# Side-chain substitutions in a minibinder against an archaeal HEPN domain protein

Target, a HEPN domain-containing protein from Candidatus Woesearchaeota: MKFENALQNELVKKVSVDKLRAKSLLKASQQAILTASKIPKTESTFKSIVRELYEGLRQCCEAIGFIKGYKFNSHDCIAAFLKEILAEDTTANKFDRYRKLRNGINYYGDDVSKETVNEALIEIPKLTRELTKYCGELK

Starting binder, 70 residues: SLKDAEENVEFLKALLKIAARKAKDAAKDGNIEDAEDYILLLAFYAGIYEAAKKELKKEKKKDKKGGKKQ

The target site was mostly helical and included a hydrophobic patch of Phe46, Val117, Leu121, Ile122 and Pro125. A loop from Pro40 to Thr42 and the nearby Ser37 lay to one side, and the basic Lys126 and Arg129, next to Glu130, to the other. Binder helix 1 ran from the loop across the patch, while helix 2 reached from the basic residues to Ser37.

All structures and binding outcomes here were computed, not measured. Each round modified the running best binder and was compared with it.

## Round 1

Following Lys22 to Leu and Leu40 to Asp, the binder was predicted to bind more tightly. In helix 1, Leu22 lay against target Ile122 as lysine had, but brought no charge to that hydrophobic neighbor. In helix 2, Leu40 had lacked a steady partner, whereas Asp40 formed a salt bridge with target Arg129. Binder Ile18 also reached target Asn118. Either substitution could have contributed, and both were carried forward.

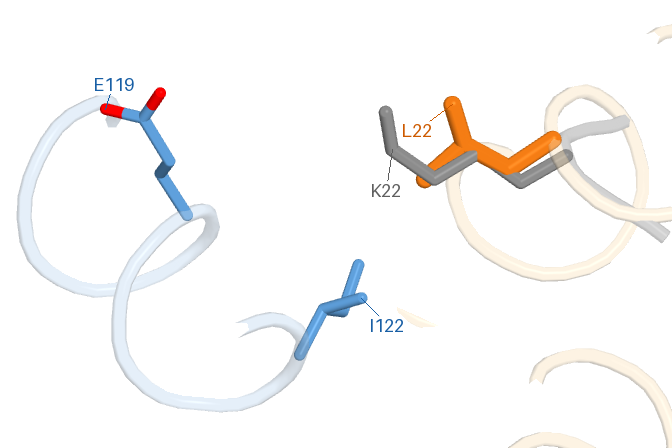
Lys22 to Leu near target Glu119 and Ile122, with the old side chain gray, the new one orange and target residues blue. Each close-up shows one of several predicted models, with close polar atoms joined by dashes; only those that persist from model to model count as bonds in the text.

## Round 2

The variant with Asp4 to Tyr, Tyr45 to Gly and Ile48 to Ser had a far looser predicted grip and could not be placed reliably on the target. Asp4 had rested on target Thr42, and Tyr45 and Ile48 on target Ser37. Tyr45 had also packed against target Leu121 and hydrogen-bonded to its backbone. Glycine offers neither interaction and tends to destabilize helices, a plausible but unisolated cause.

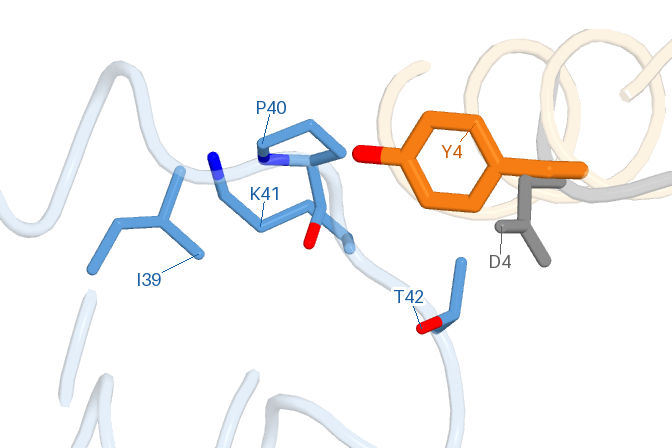
Asp4 to Tyr, overlaid on the earlier pose, with target Ile39, Pro40, Lys41 and Thr42.

## Round 3

The bottom line on Asn8 to Leu and Tyr38 to Trp was much poorer predicted binding, with no dependable pose. Asn8 had touched target Pro40 and hydrogen-bonded to the backbone of target Lys41, which a leucine side chain cannot do. Tyr38 had lain against target Ile122 and Lys126, where a differently shaped ring may have fitted badly.

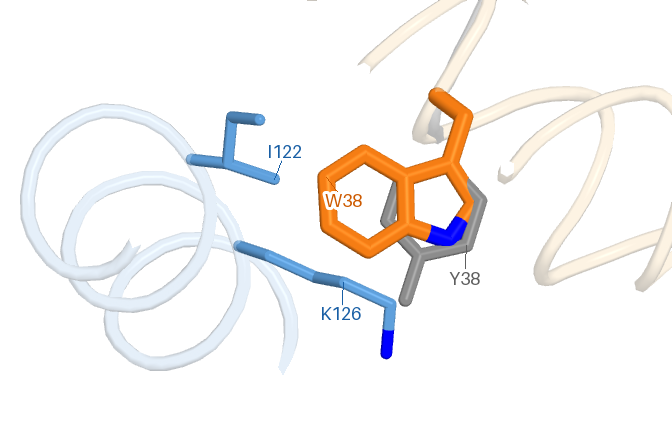
Tyr38 to Trp, superimposed on the earlier pose, with target Ile122 and Lys126.

## Round 4

Once Phe11 to Asn and Leu41 to Phe were introduced, the modelled interaction persisted at about the same strength. Phe11 had nestled among target Lys41, Phe46, Lys114, Val117, Asn118 and Leu121. Asn11 retained only Lys41, adding a hydrogen bond to its backbone. Binder Phe41 kept target Ile122 and exchanged Pro125 for Leu121, which binder Tyr45 released. The new ring may have offset the lost packing. Neither substitution was kept.

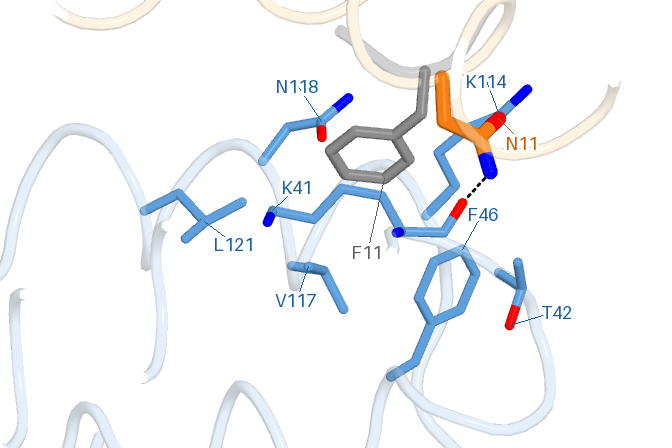
Phe11 to Asn among target Lys41, Phe46, Lys114, Val117, Asn118 and Leu121.

## Round 5

Following Glu7 to Gly and Phe44 to Lys, the binder was expected to bind far less tightly, and its placement was uncertain. Glu7 had touched target Thr42, and Phe44 had covered target Leu34 and Ser37. Glycine may have loosened helix 1, while lysine added positive charge facing an already basic site.

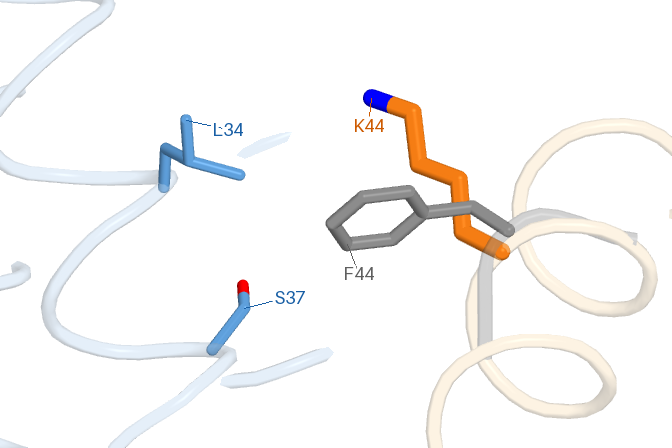
Phe44 to Lys, laid onto the earlier pose, with target Leu34 and Ser37.

## Round 6

The computed grip of the variant with Glu7 to Arg and Leu12 to Ile was much looser than before. Arg7 lost the contact with target Thr42, while Ile12 still touched target Lys41. Binder Leu15 gained Lys41 as a partner, and Leu22 left target Ile122. Repulsion between arginine and the target's lysines was possible, but these modest shifts did not explain so large a drop.

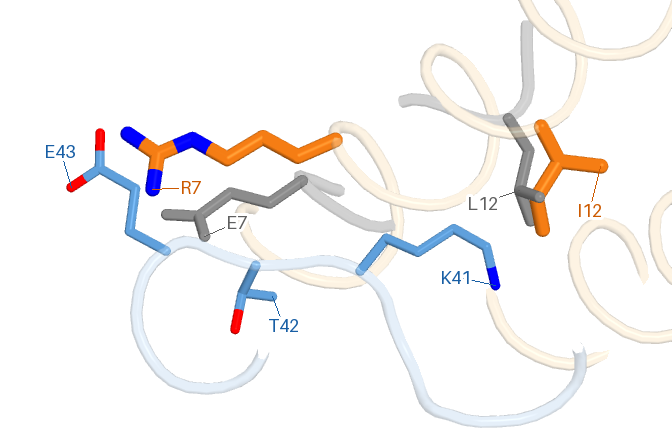
Glu7 to Arg and Leu12 to Ile beside target Lys41, Thr42 and Glu43.

## Round 7

For Leu12 to Phe and Ile18 to Val, the bottom line was far poorer predicted binding, without a trustworthy pose. Leu12 had leaned on target Lys41, and Ile18 on target Asn118 and Ile122. Phenylalanine may have crowded the loop, whereas valine removed only a little bulk, but their effects could not be separated.

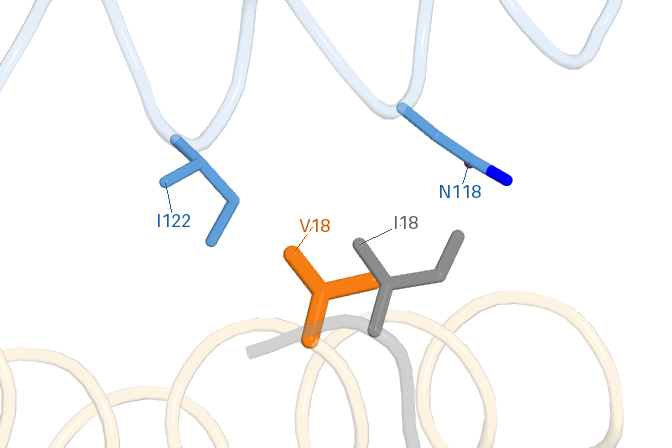
Ile18 to Val near target Asn118 and Ile122.

## Round 8

Once Leu15 to His and Phe44 to His were introduced, the predicted interaction remained essentially unaltered. His15 preserved packing against target Asn118, Leu121 and Ile122 and hydrogen-bonded to Asn118. His44 gave up target Leu34 but hydrogen-bonded to target Ser37. These polar gains perhaps balanced packing lost elsewhere, including binder Ile18 on target Ile122 and binder Leu41 on target Pro125. The running best stood.

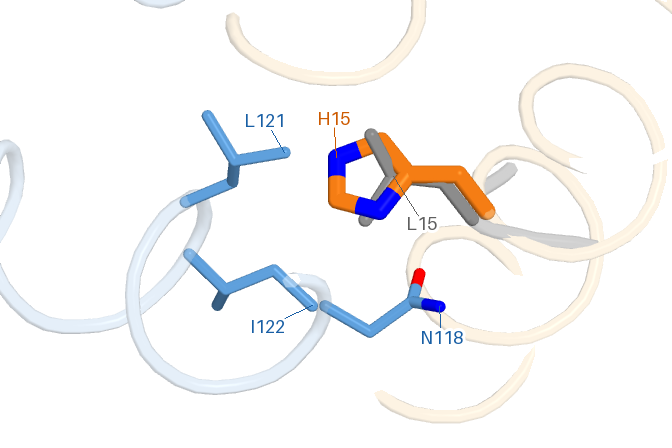
Leu15 to His with target Asn118, Leu121 and Ile122.

## Round 9

Following Phe11 to Leu and Asp40 to Trp, the binder was modelled to bind far less tightly. Leu11 still reached target Lys41, Phe46 and Lys114, but not Val117, Asn118 or Leu121. Trp40 lay against target Pro125 and Arg129 without the salt bridge. Since round 4 had tolerated less packing at position 11, the missing charge pair may have mattered.

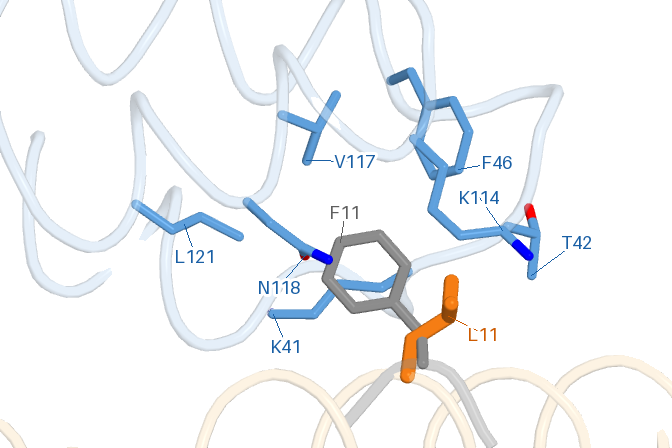
Phe11 to Leu among target Lys41, Phe46, Lys114, Val117, Asn118 and Leu121.

## Round 10

With Phe11 to His, Ala19 to Gly and Asp37 to Pro, the predicted grip was far looser and no reliable arrangement emerged. Phe11 had filled the hydrophobic patch, Ala19 had grazed target Ile122, and Asp37 had paired with target Arg129. Proline removed that charge and, like glycine, could have disrupted its helix.

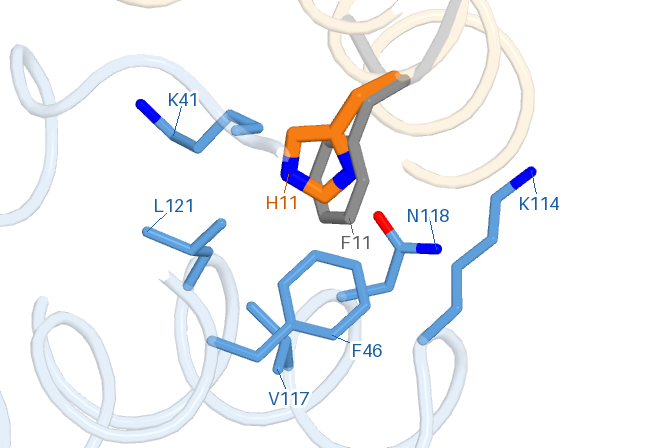
Phe11 to His, overlaid on the earlier pose, with target Lys41, Phe46, Lys114, Val117, Asn118 and Leu121.

## Round 11

The bottom line on Glu7 to Gln and Phe44 to Met was improved predicted binding. Gln7 only brushed target Lys41, Thr42 and Glu43, where glutamate had packed against Thr42. Met44 kept target Ser37 but not Leu34. Binder Ile18 left target Asn118, while binder Asp37 now formed salt bridges with both target Lys126 and Arg129. That pairing, or relief of repulsion from target Glu43, might explain the gain. Both substitutions entered the running best.

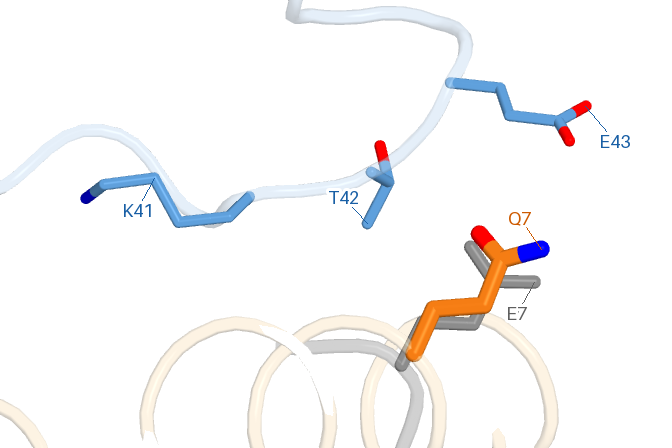
Glu7 to Gln beside target Lys41, Thr42 and Glu43.

## Round 12

Once Phe11 to Tyr and Ile18 to His were introduced, the computed interaction weakened greatly. Tyr11 kept most of phenylalanine's partners and hydrogen-bonded to the side chain and backbone of target Asn118, but lost Val117. His18 only skimmed target Ile122, and binder Asp37 lost its salt bridge to target Lys126. The new hydrogen bonds may not have repaid the cost of burying a hydroxyl.

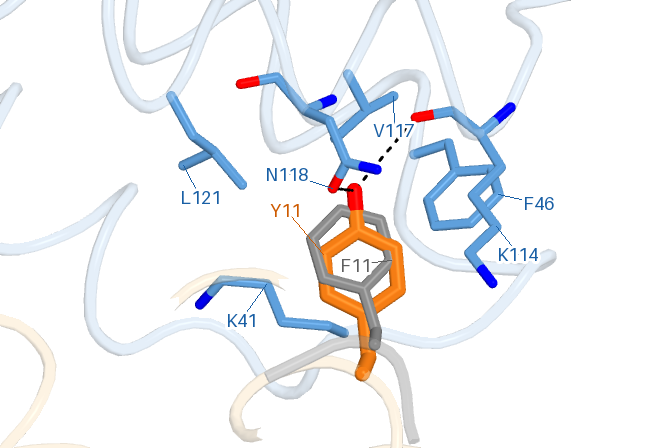
Phe11 to Tyr among target Lys41, Phe46, Lys114, Val117, Asn118 and Leu121.

## Round 13

Following Asp4 to Tyr and Tyr38 to His, the binder was predicted to bind far less tightly, with its position unresolved. Tyrosine put a bulky ring where Asp4 had met target Thr42, and histidine offered less hydrophobic surface to target Ile122 and Lys126. Both positions had figured in earlier large losses, but neither had been changed alone.

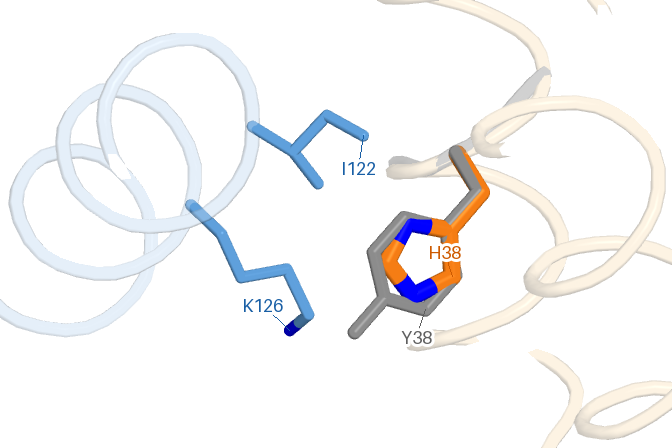
Tyr38 to His, superimposed on the earlier pose, with target Ile122 and Lys126.

## Round 14

The variant carrying Phe11 to Gln, Met44 to Tyr and Ile48 to Asn had a much looser expected grip and no credible pose. Polar amides replaced hydrophobic side chains at the patch and at target Ser37 and Lys38, where Ile48 had rested. Tyrosine replaced methionine against target Ser37. Losing nonpolar packing on both helices together was a possible cause.

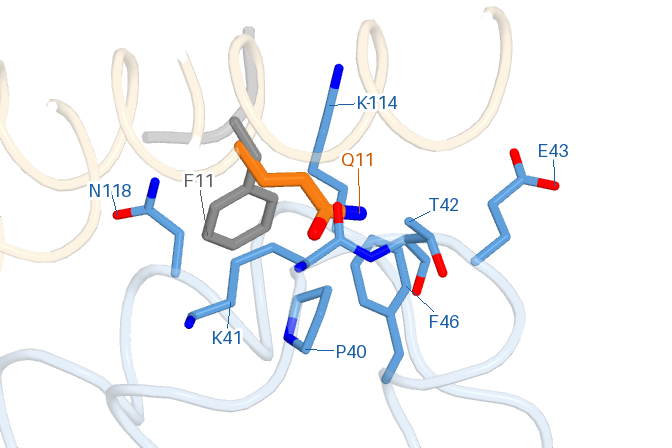
Phe11 to Gln, laid onto the earlier pose, with target Pro40 through Glu43, Phe46, Lys114 and Asn118.

## Round 15

For Leu15 to Phe and Asp37 to Asn, the bottom line was poorer predicted binding. Phe15 retained leucine's partners, target Asn118, Leu121 and Ile122. Asn37 hydrogen-bonded to target Arg129 but, being neutral, gave up the salt bridges to it and Lys126, a likely cost. Binder Ile18 and Leu41 also lost packing, and Tyr45 its hydrogen bond, perhaps because of the larger ring at position 15.

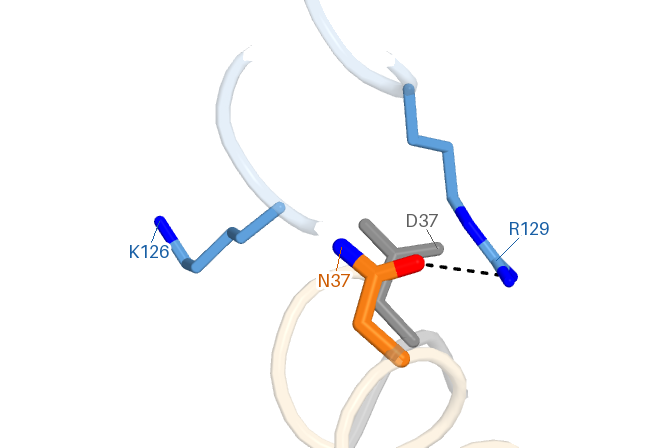
Asp37 to Asn facing target Lys126 and Arg129.

## Round 16

Once Phe11 to His, Ala19 to Ser and Asp40 to Glu were introduced, the modelled interaction weakened sharply. His11 hydrogen-bonded to target Asn118 but lost packing there and on Val117 and Leu121. Ser19, like alanine, scarcely reached target Ile122. Glu40 touched target Arg129 without forming a salt bridge, suggesting that side-chain length mattered as well as charge. As in round 9, positions 11 and 40 lost interactions together.

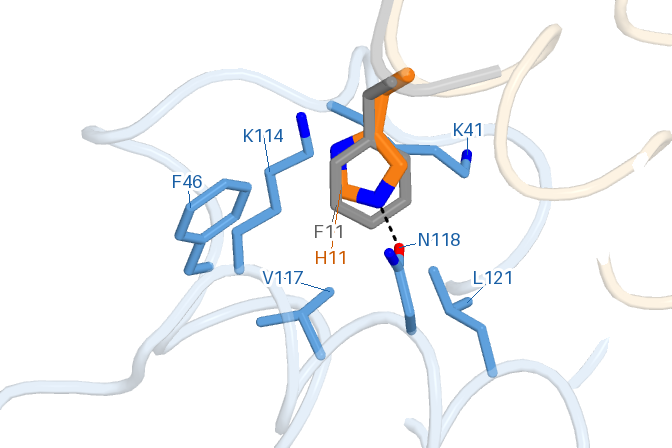
Phe11 to His among target Lys41, Phe46, Lys114, Val117, Asn118 and Leu121.

## Round 17

Following Asp4 to Pro and Asp37 to Arg, the binder was expected to bind far less tightly and could not be positioned with confidence. Proline may have distorted the start of helix 1 beside target Thr42. Arginine put a positive charge where aspartate had paired with target Lys126 and Arg129, probably turning attraction into repulsion.

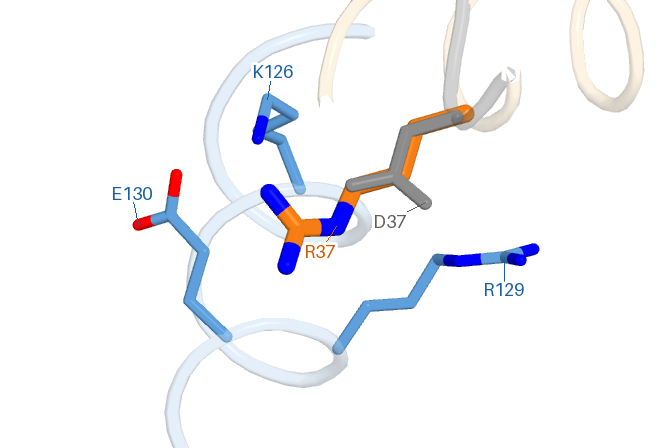
Asp37 to Arg, overlaid on the earlier pose, with target Lys126, Arg129 and Glu130.

## Round 18

The variant with Ile18 to Ser, Ala19 to Val and Glu33 to Lys had a tighter predicted grip. Ser18 withdrew to a glancing contact with target Ile122, while the larger Val19 packed against it, apparently taking over that role. Position 33 had no steady target partner before or after. Binder Asn8 gained a backbone-to-backbone hydrogen bond with target Lys41, and Leu15 left target Asn118. All three substitutions were kept, their individual contributions unresolved.

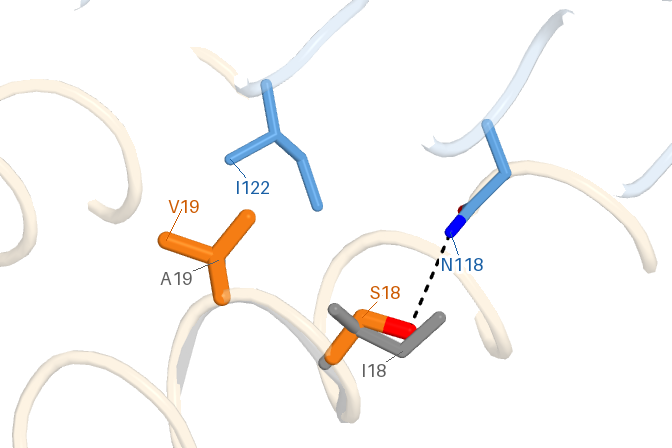
Ile18 to Ser and Ala19 to Val near target Asn118 and Ile122.

## The final design

The best design overall combined the substitutions of rounds 1, 11 and 18: SLKDAEQNVEFLKALLKSVARLAKDAAKDGNIKDAEDYIDLLAMYAGIYEAAKKELKKEKKKDKKGGKKQ

It had a confidently modelled interface and was predicted to bind far better than the starting binder.

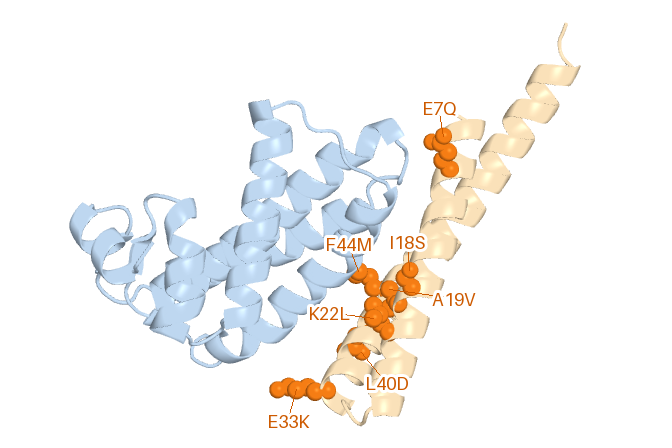
The final complex, with the target pale blue, the binder pale orange and side chains that differ from the start as orange spheres.

## What the target wanted from a binder

Because substitutions always came in groups, preferences at single positions remained inferences. The predictions favored hydrophobic cover of target Leu121 and Ile122, supplied by binder Leu15, Val19, Leu22, Tyr38, Leu41 and Tyr45. Phe11 made the broadest contact, and its replacement was tolerated only as asparagine alongside Leu41 to Phe.

Opposite target Lys126 and Arg129, the predictions favored short acidic side chains: binder Asp34, Asp37 and Asp40. Every variant that replaced Asp37 or Asp40 fared worse. At the target loop, the favored designs kept binder Asp4, Leu12 and the hydrogen-bonding Asn8, with neutral Gln7 nearby. Against target Ser37, they used binder Met44, Tyr45 and Ile48.

The predictions disfavored variants with glycine or proline in the helices, new positive charges at binder positions 7, 37 or 44, or a different ring at position 38. Added hydrogen bonds that came with lost packing at best left predicted binding unchanged.